# Substitutions in a minibinder against an ester cyclase

The target was an ester cyclase from Rhodobacterales.

Target sequence: MTDKEIDMTQAAIDVVKQFYETVFQTGDVSATEHFMAEDFLDHAPWPGHPATREGFRSGTEEMRAAFPDLAIRPLTVFEEDGKVAAVVRISGTHHGEFLGERPTGRGFEVDGVDILRVEDGKLREHWGVIDSDQMLAQLRLAPSV

Starting binder: MKEKIKELIKRYKGGDEEEFLEELMKLVKNPQELLLVVKVMTKAGIDEEVIHKALIEYIKINE

The predicted pose of the binder on its target:
Amino acid sequence: MTDKEIDMTQAAIDVVKQFYETVFQTGDVSATEHFMAEDFLDHAPWPGHPATREGFRSGTEEMRAAFPDLAIRPLTVFEEDGKVAAVVRISGTHHGEFLGERPTGRGFEVDGVDILRVEDGKLREHWGVIDSDQMLAQLRLAPSV
Amino acid sequence: MKEKIKELIKRYKGGDEEEFLEELMKLVKNPQELLLVVKVMTKAGIDEEVIHKALIEYIKINE
């Protein structure tokens, strides 16, 4: 691994970590315009939101309305070929309307997977999945029949 | 599927990582199955680096 490749690896990991910190730990959702490329493509968009940078922002805002303390924390991070893979922990407390249910005050904490393509210091693509069944179980929200 | 993943992990431990990832990707068809693979590999004590490589390999094949 060359010195240039080591620098690019660390830079990509740092971008992803700072993205999680800024958007989800601090809750500065407007920072998506700083971190994400204009042509950002979300392969796993928030339900009901476009697969765009703007859709990521609007979906995150909707989730934070339901879970004002919504946090996504990377547990492990690995970079290969411009993609940053992370096992993440997602948590929140049900303090706003979610899936038509009034706030219950219950919390959730589940794991998920994120993969982010980083190019030229910007997030370009996202793939991911969270344990939504476990999330609903912890919130004691039944799936609709 | 969970049993197939467990059998593959059992065969892999101490073996050829490239062959393991190749066989694993034949089993995983969607993101929900990918999450299951991560959970099973984690519980089985598979190294984090191998788990992350499986995630990246999934994306490469399904691009």

All structures and binding effects were computed rather than measured.

## 1. E17H, I46Y, E63K

Binder E63 formed a salt bridge with target K83, while E17 and I46 had no stable target contacts. Taken together, these substitutions tended to worsen predicted binding. None of the new residues engaged the target, and binder K53, I56 and K60 also lost contacts. Charge reversal beside target K83 was a plausible but unisolated cause.

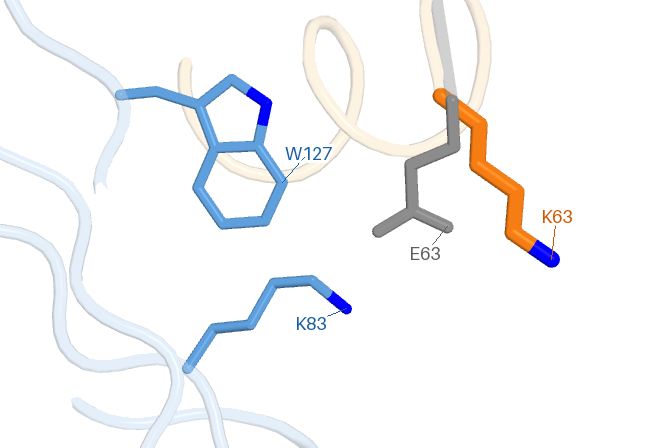
Binder E63K near target K83 and W127, with the old side chain gray, the new one orange and target residues blue. These views use one predicted model apiece and draw its polar contacts as dashes; the description keeps to bonds found in a majority of the models.

## 2. E49Q

Binder E49, on helix 4, rested against target F78. The computed guess was that E49Q left binding about unchanged, so the incumbent stayed. Glutamine kept the contact, which apparently needed no charge, although binder K60 lost its salt bridges to target E80 and D81.

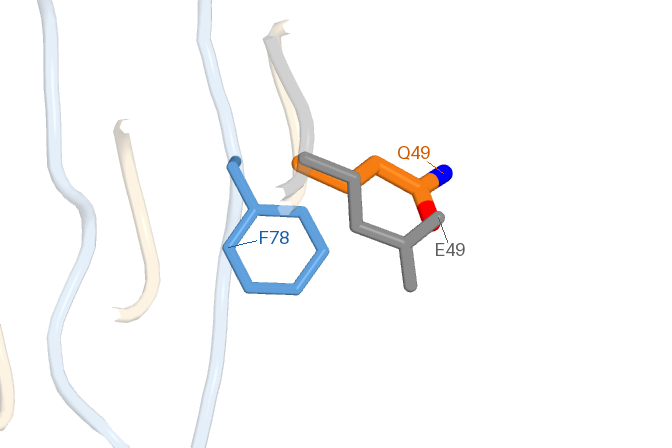
Binder E49Q beside target F78.

## 3. K53Y, L55F, I59V

On binder helix 4, K53 touched target F78; L55 touched target A85, V113 and I115; and I59 touched target K83, I115 and W127. The candidate's predicted interface was likely worse than the incumbent's. Its placement was uncertain, so contacts could not explain the decline.

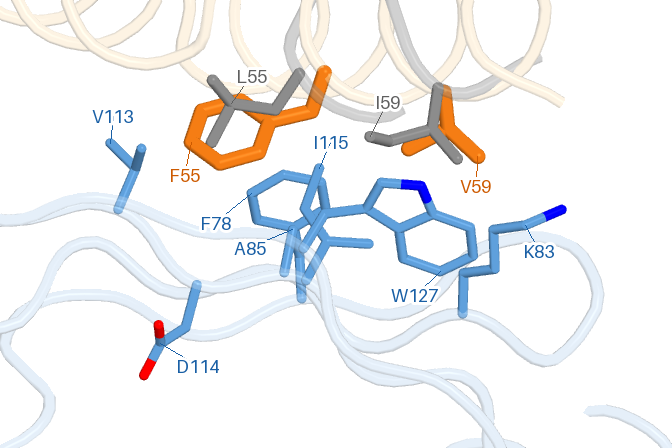
Binder L55F and I59V among target F78, K83, A85, V113, I115 and W127.

## 4. L55R

Binder L55 covered A85, V113 and I115 on the target's strands. For L55R, predicted binding was far lower. No reliable pose emerged, but burying a charged group against this nonpolar patch was probably costly.

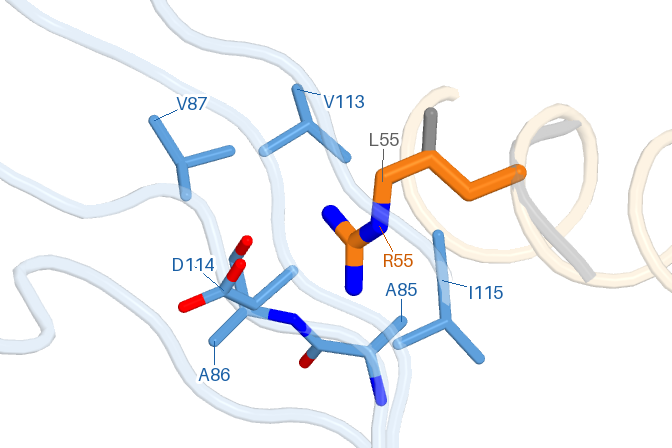
Binder L55R laid onto the incumbent's pose, near target A85, V87, V113 and I115.

## 5. P31N

Binder P31, on helix 3, leaned against target V129. The predicted effect of P31N was unfavorable. The complex could not be modelled with confidence; a polar amide may have been a poor partner for valine.

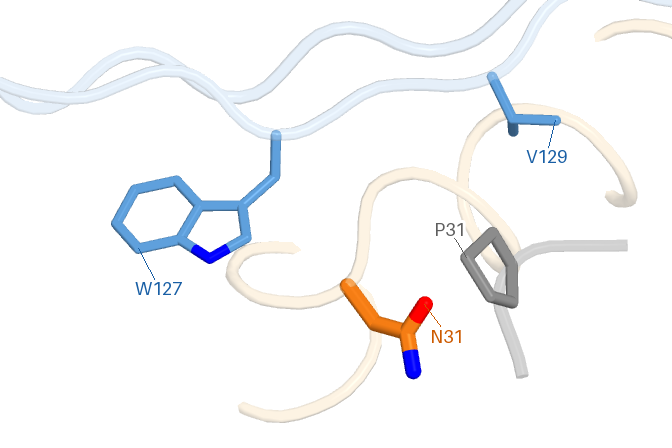
Binder P31N laid onto the incumbent's pose, beside target W127 and V129.

## 6. K10E, P31L, L55M

Binder K10, on helix 1, had no stable target contact. P31 met target V129, and L55 met target A85, V113 and I115. Considered together, the substitutions tended to worsen predicted binding sharply. With no dependable pose, the loss could not be traced to any one of them.

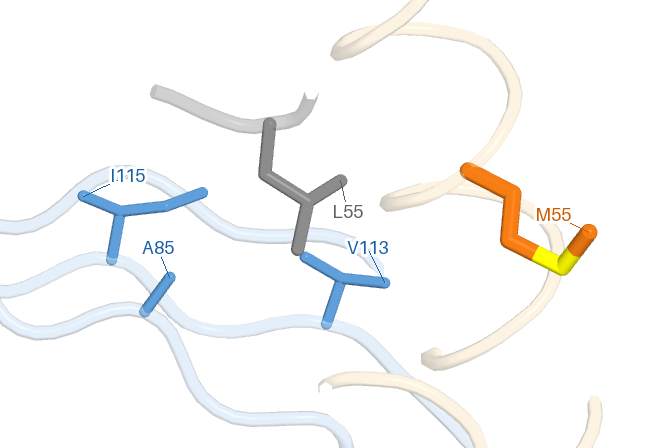
Binder L55M laid onto the incumbent's pose, near target A85, V113 and I115.

## 7. V38I

Binder V38, on helix 3, sat against target V113. The modelled expectation was that V38I weakened binding. Isoleucine only grazed target V87 and V113. Binder E48 gained a hydrogen bond to target T76, but E49 lost target F78 and L55 lost target I115. The extra methyl group may have nudged the helices out of their fit.

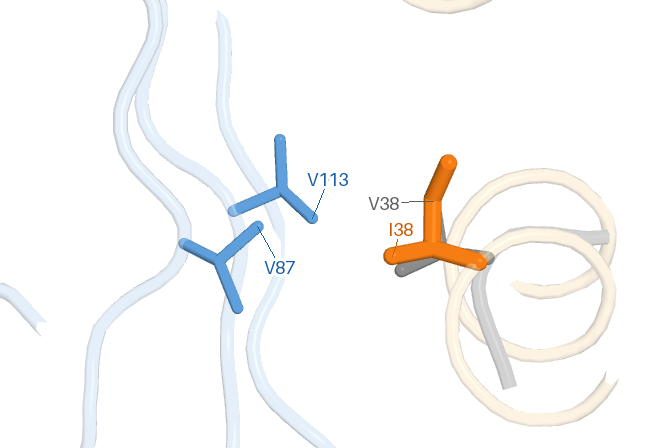
Binder V38I beside target V87 and V113.

## 8. L55M

Binder L55 still lay over target A85, V113 and I115. With L55M alone, the predicted interface was likely better, and this candidate became the incumbent. Methionine kept those partners and added target A86, although binder L35 lost target V129. Its flexible, unbranched chain probably fitted the nonpolar patch more closely.

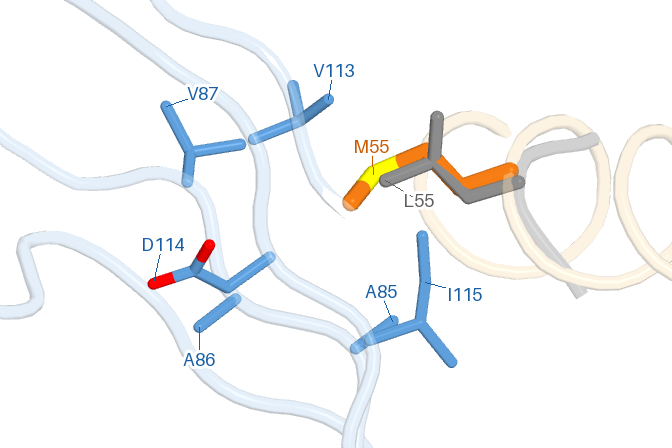
Binder L55M among target A85, A86, V87, V113 and I115.

## 9. P31L, I56R, E63Q

In the incumbent, P31 touched target V129, I56 touched target F78 and A85, and E63 just brushed target W127. For this combination, predicted binding was higher, and all three substitutions were carried forward.

Binder L31 spread across target W127, G128 and V129. R56 kept target F78 and formed a salt bridge with target E80, while Q63 lay against target K83 and W127, hydrogen-bonding to the latter. Binder L35 gained contacts, and V38, E49 and H52 lost some. Broader packing and charge pairing may both have helped. Because P31L and L55M coexisted here, K10E became a suspect in candidate 6, though the backgrounds differed.

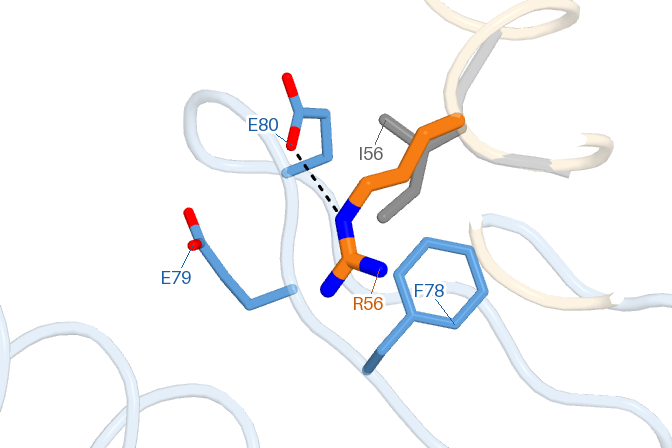
Binder I56R near target F78, E79 and E80, with the earlier binder laid onto the candidate's pose.

## 10. E33D, I61L, Q63M

Binder E33 and I61 had no lasting target contacts, while the terminal Q63 touched target K83 and hydrogen-bonded to target W127. The predicted effect of this entry was favorable, making it the incumbent. Binder M63 gave up the hydrogen bond but packed against target K83, I115 and W127, while Y58 lost target I115. Binder D33 and L61 remained unengaged, so methionine's nonpolar reach was the likeliest explanation, though it was not tested alone.

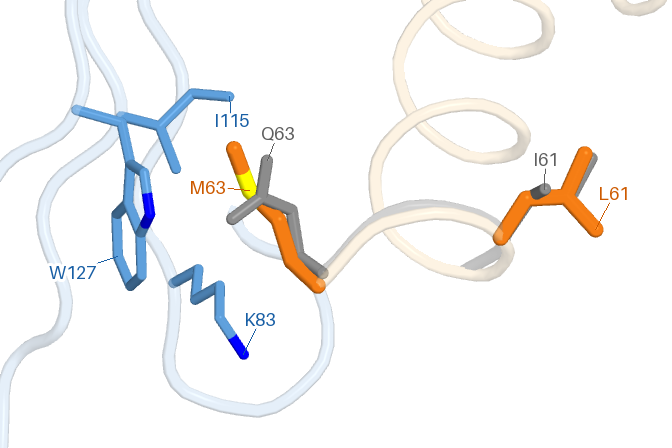
Binder Q63M and I61L with target K83, I115 and W127.

## 11. Q32T, R56Q, I59F

Binder Q32 touched target V129, and I59 touched target F78, E80 and I115. Binder R56 lay on target F78, paired with target E80 and hydrogen-bonded to the backbone of target E79. The computed guess was that these substitutions greatly weakened binding. The pose changed: binder T32 had no stable partner, Q56 moved to target V129, and F59 met target D111 through V113, V129 and D131. Losing the salt bridge while adding a bulky ring may have dislodged helix 4.

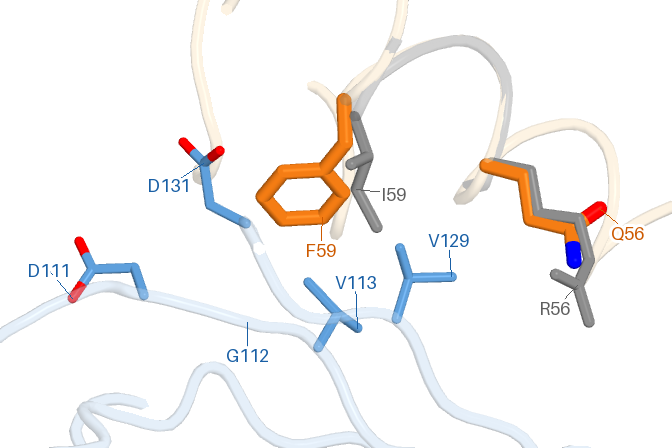
Binder I59F and R56Q near target D111, V113, V129 and D131, with the earlier binder laid onto the candidate's pose.

## 12. V38A, R56V, K60I

Binder V38 touched target V87, R56 engaged target F78 through E80, and K60 skimmed target E80. The candidate's predicted interface was likely far worse than the incumbent's. Binder V56 still touched target F78 and E80 but made neither the salt bridge nor the backbone hydrogen bond. Binder A38 scarcely reached target V87, I60 had no stable partner, and L35 lost target I130. Both missing polar bonds and thinner packing could have contributed.

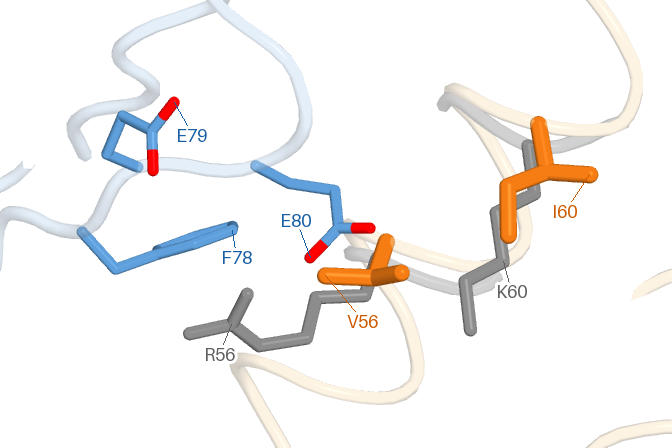
Binder R56V and K60I near target F78, E79 and E80.

## 13. L31V, E48L, I59E

Binder L31 covered target W127 through V129, E48 hydrogen-bonded to target T76, and I59 touched target F78, E80 and I115. For this set, predicted binding was lower. The binder sat differently, with V31 on target V87, D111 and V113, L48 on target K83, I115 and W127, and E59 on target V129. An acid beside target E80 might have disfavored the earlier arrangement.

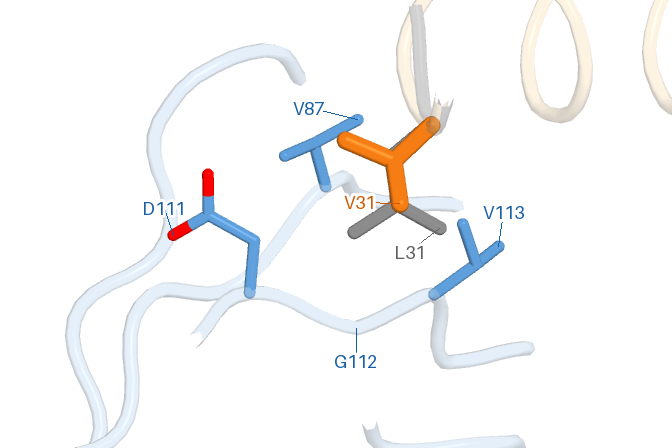
Binder L31V near target V87, D111 and V113, with the earlier binder laid onto the candidate's pose.

## 14. I59V

Binder I59 spanned target F78, E80 and I115. The predicted effect of I59V alone was unfavorable. Valine touched target E80 and K83 but neither hydrophobic partner, and binder V38 lost target V87. The shorter side chain apparently lacked the necessary reach.

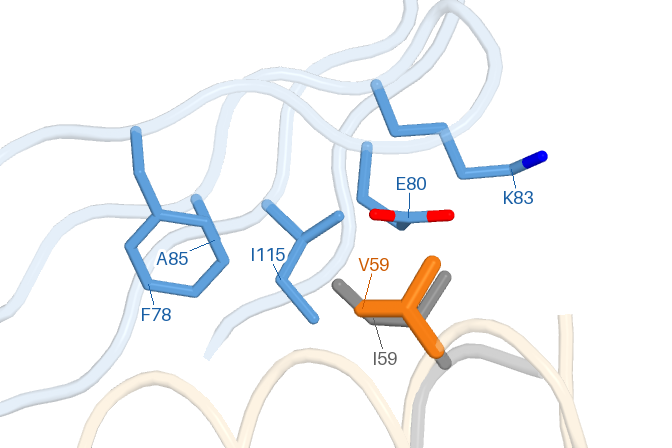
Binder I59V among target F78, E80, K83 and I115.

## 15. L34F, L35I, E48R

Binder L34 grazed target V113, L35 bridged target D111 through V113 and V129 through D131, and E48 hydrogen-bonded to target T76. As a group, the substitutions tended to worsen predicted binding severely. Binder I35 kept only target G112, V113 and V129, F34 had no stable partner, and R48 merely brushed target L75 and T76. Binder R56 also lost its packing against target E80. Isoleucine's branching near the backbone may have cost coverage, compounding the lost hydrogen bond.

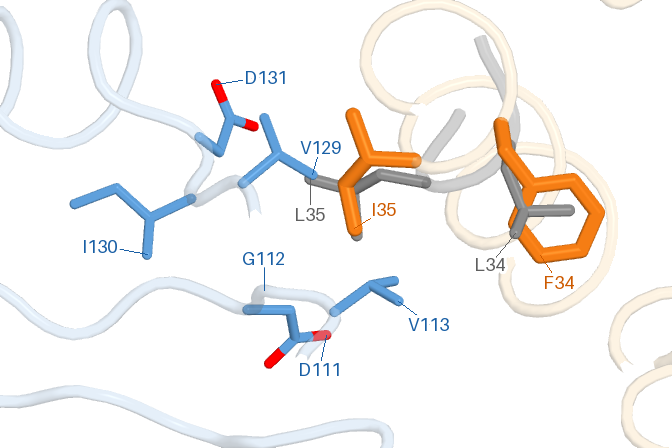
Binder L35I and L34F near target D111, G112, V113, V129, I130 and D131.

## 16. L21I, Q32D, M63Q

Binder L21, on helix 2, had no stable target contact; Q32 touched target V129; and M63 touched target K83, I115 and W127. The modelled expectation was that this combination greatly weakened binding. In an altered pose, binder D32 hydrogen-bonded to target T76, Q63 met target D133, and I21 remained unengaged. Glutamine had been accommodated at position 63 in candidate 9, so the new acid or a change in the binder's own packing may have contributed.

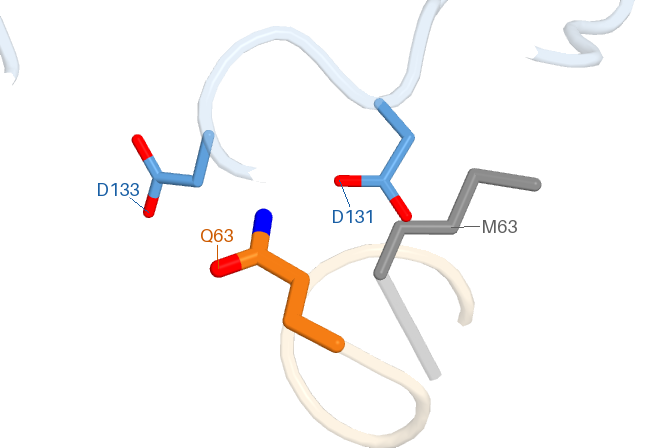
Binder M63Q near target D131 and D133, with the earlier binder laid onto the candidate's pose.

## The final design

Candidate 10 was the best overall, with predicted binding far better than at the start. It carried P31L, E33D, L55M, I56R, I61L and E63M, and its interface was modelled with confidence.

Final binder: MKEKIKELIKRYKGGDEEEFLEELMKLVKNLQDLLLVVKVMTKAGIDEEVIHKAMREYIKLNM

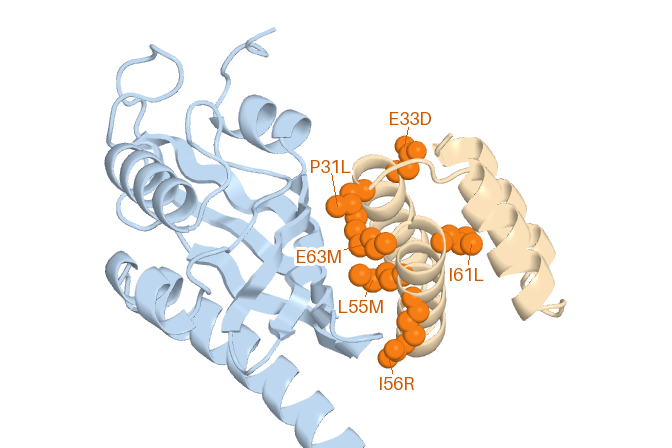
The final complex, with the target pale blue, the binder pale orange and side chains that differ from the start as orange spheres.

## What the predictions favored

The predictions favored closely fitted nonpolar side chains on binder helices 3 and 4, laid across the target's strands. Single substitutions gave the firmest evidence: methionine at binder position 55, finally resting on target F78 and V87; isoleucine over valine at 59; and valine over isoleucine at 38. Grouped substitutions suggested leucine at binder positions 31 and 35, around target V129, and methionine at 63, against target K83, I115 and W127.

Around this core, the favored design paired binder R56 with target E80 and binder K39 with target D131, while binder E48 and H52 hydrogen-bonded to target T76. Binder K39 and H52 were never varied.

The predictions argued against arginine at binder position 55 and asparagine at 31, probably because both faced nonpolar surface. Less directly, they disfavored lysine at 63, an acid or aromatic ring at 59, and replacing binder Q32, L35, E48 or R56.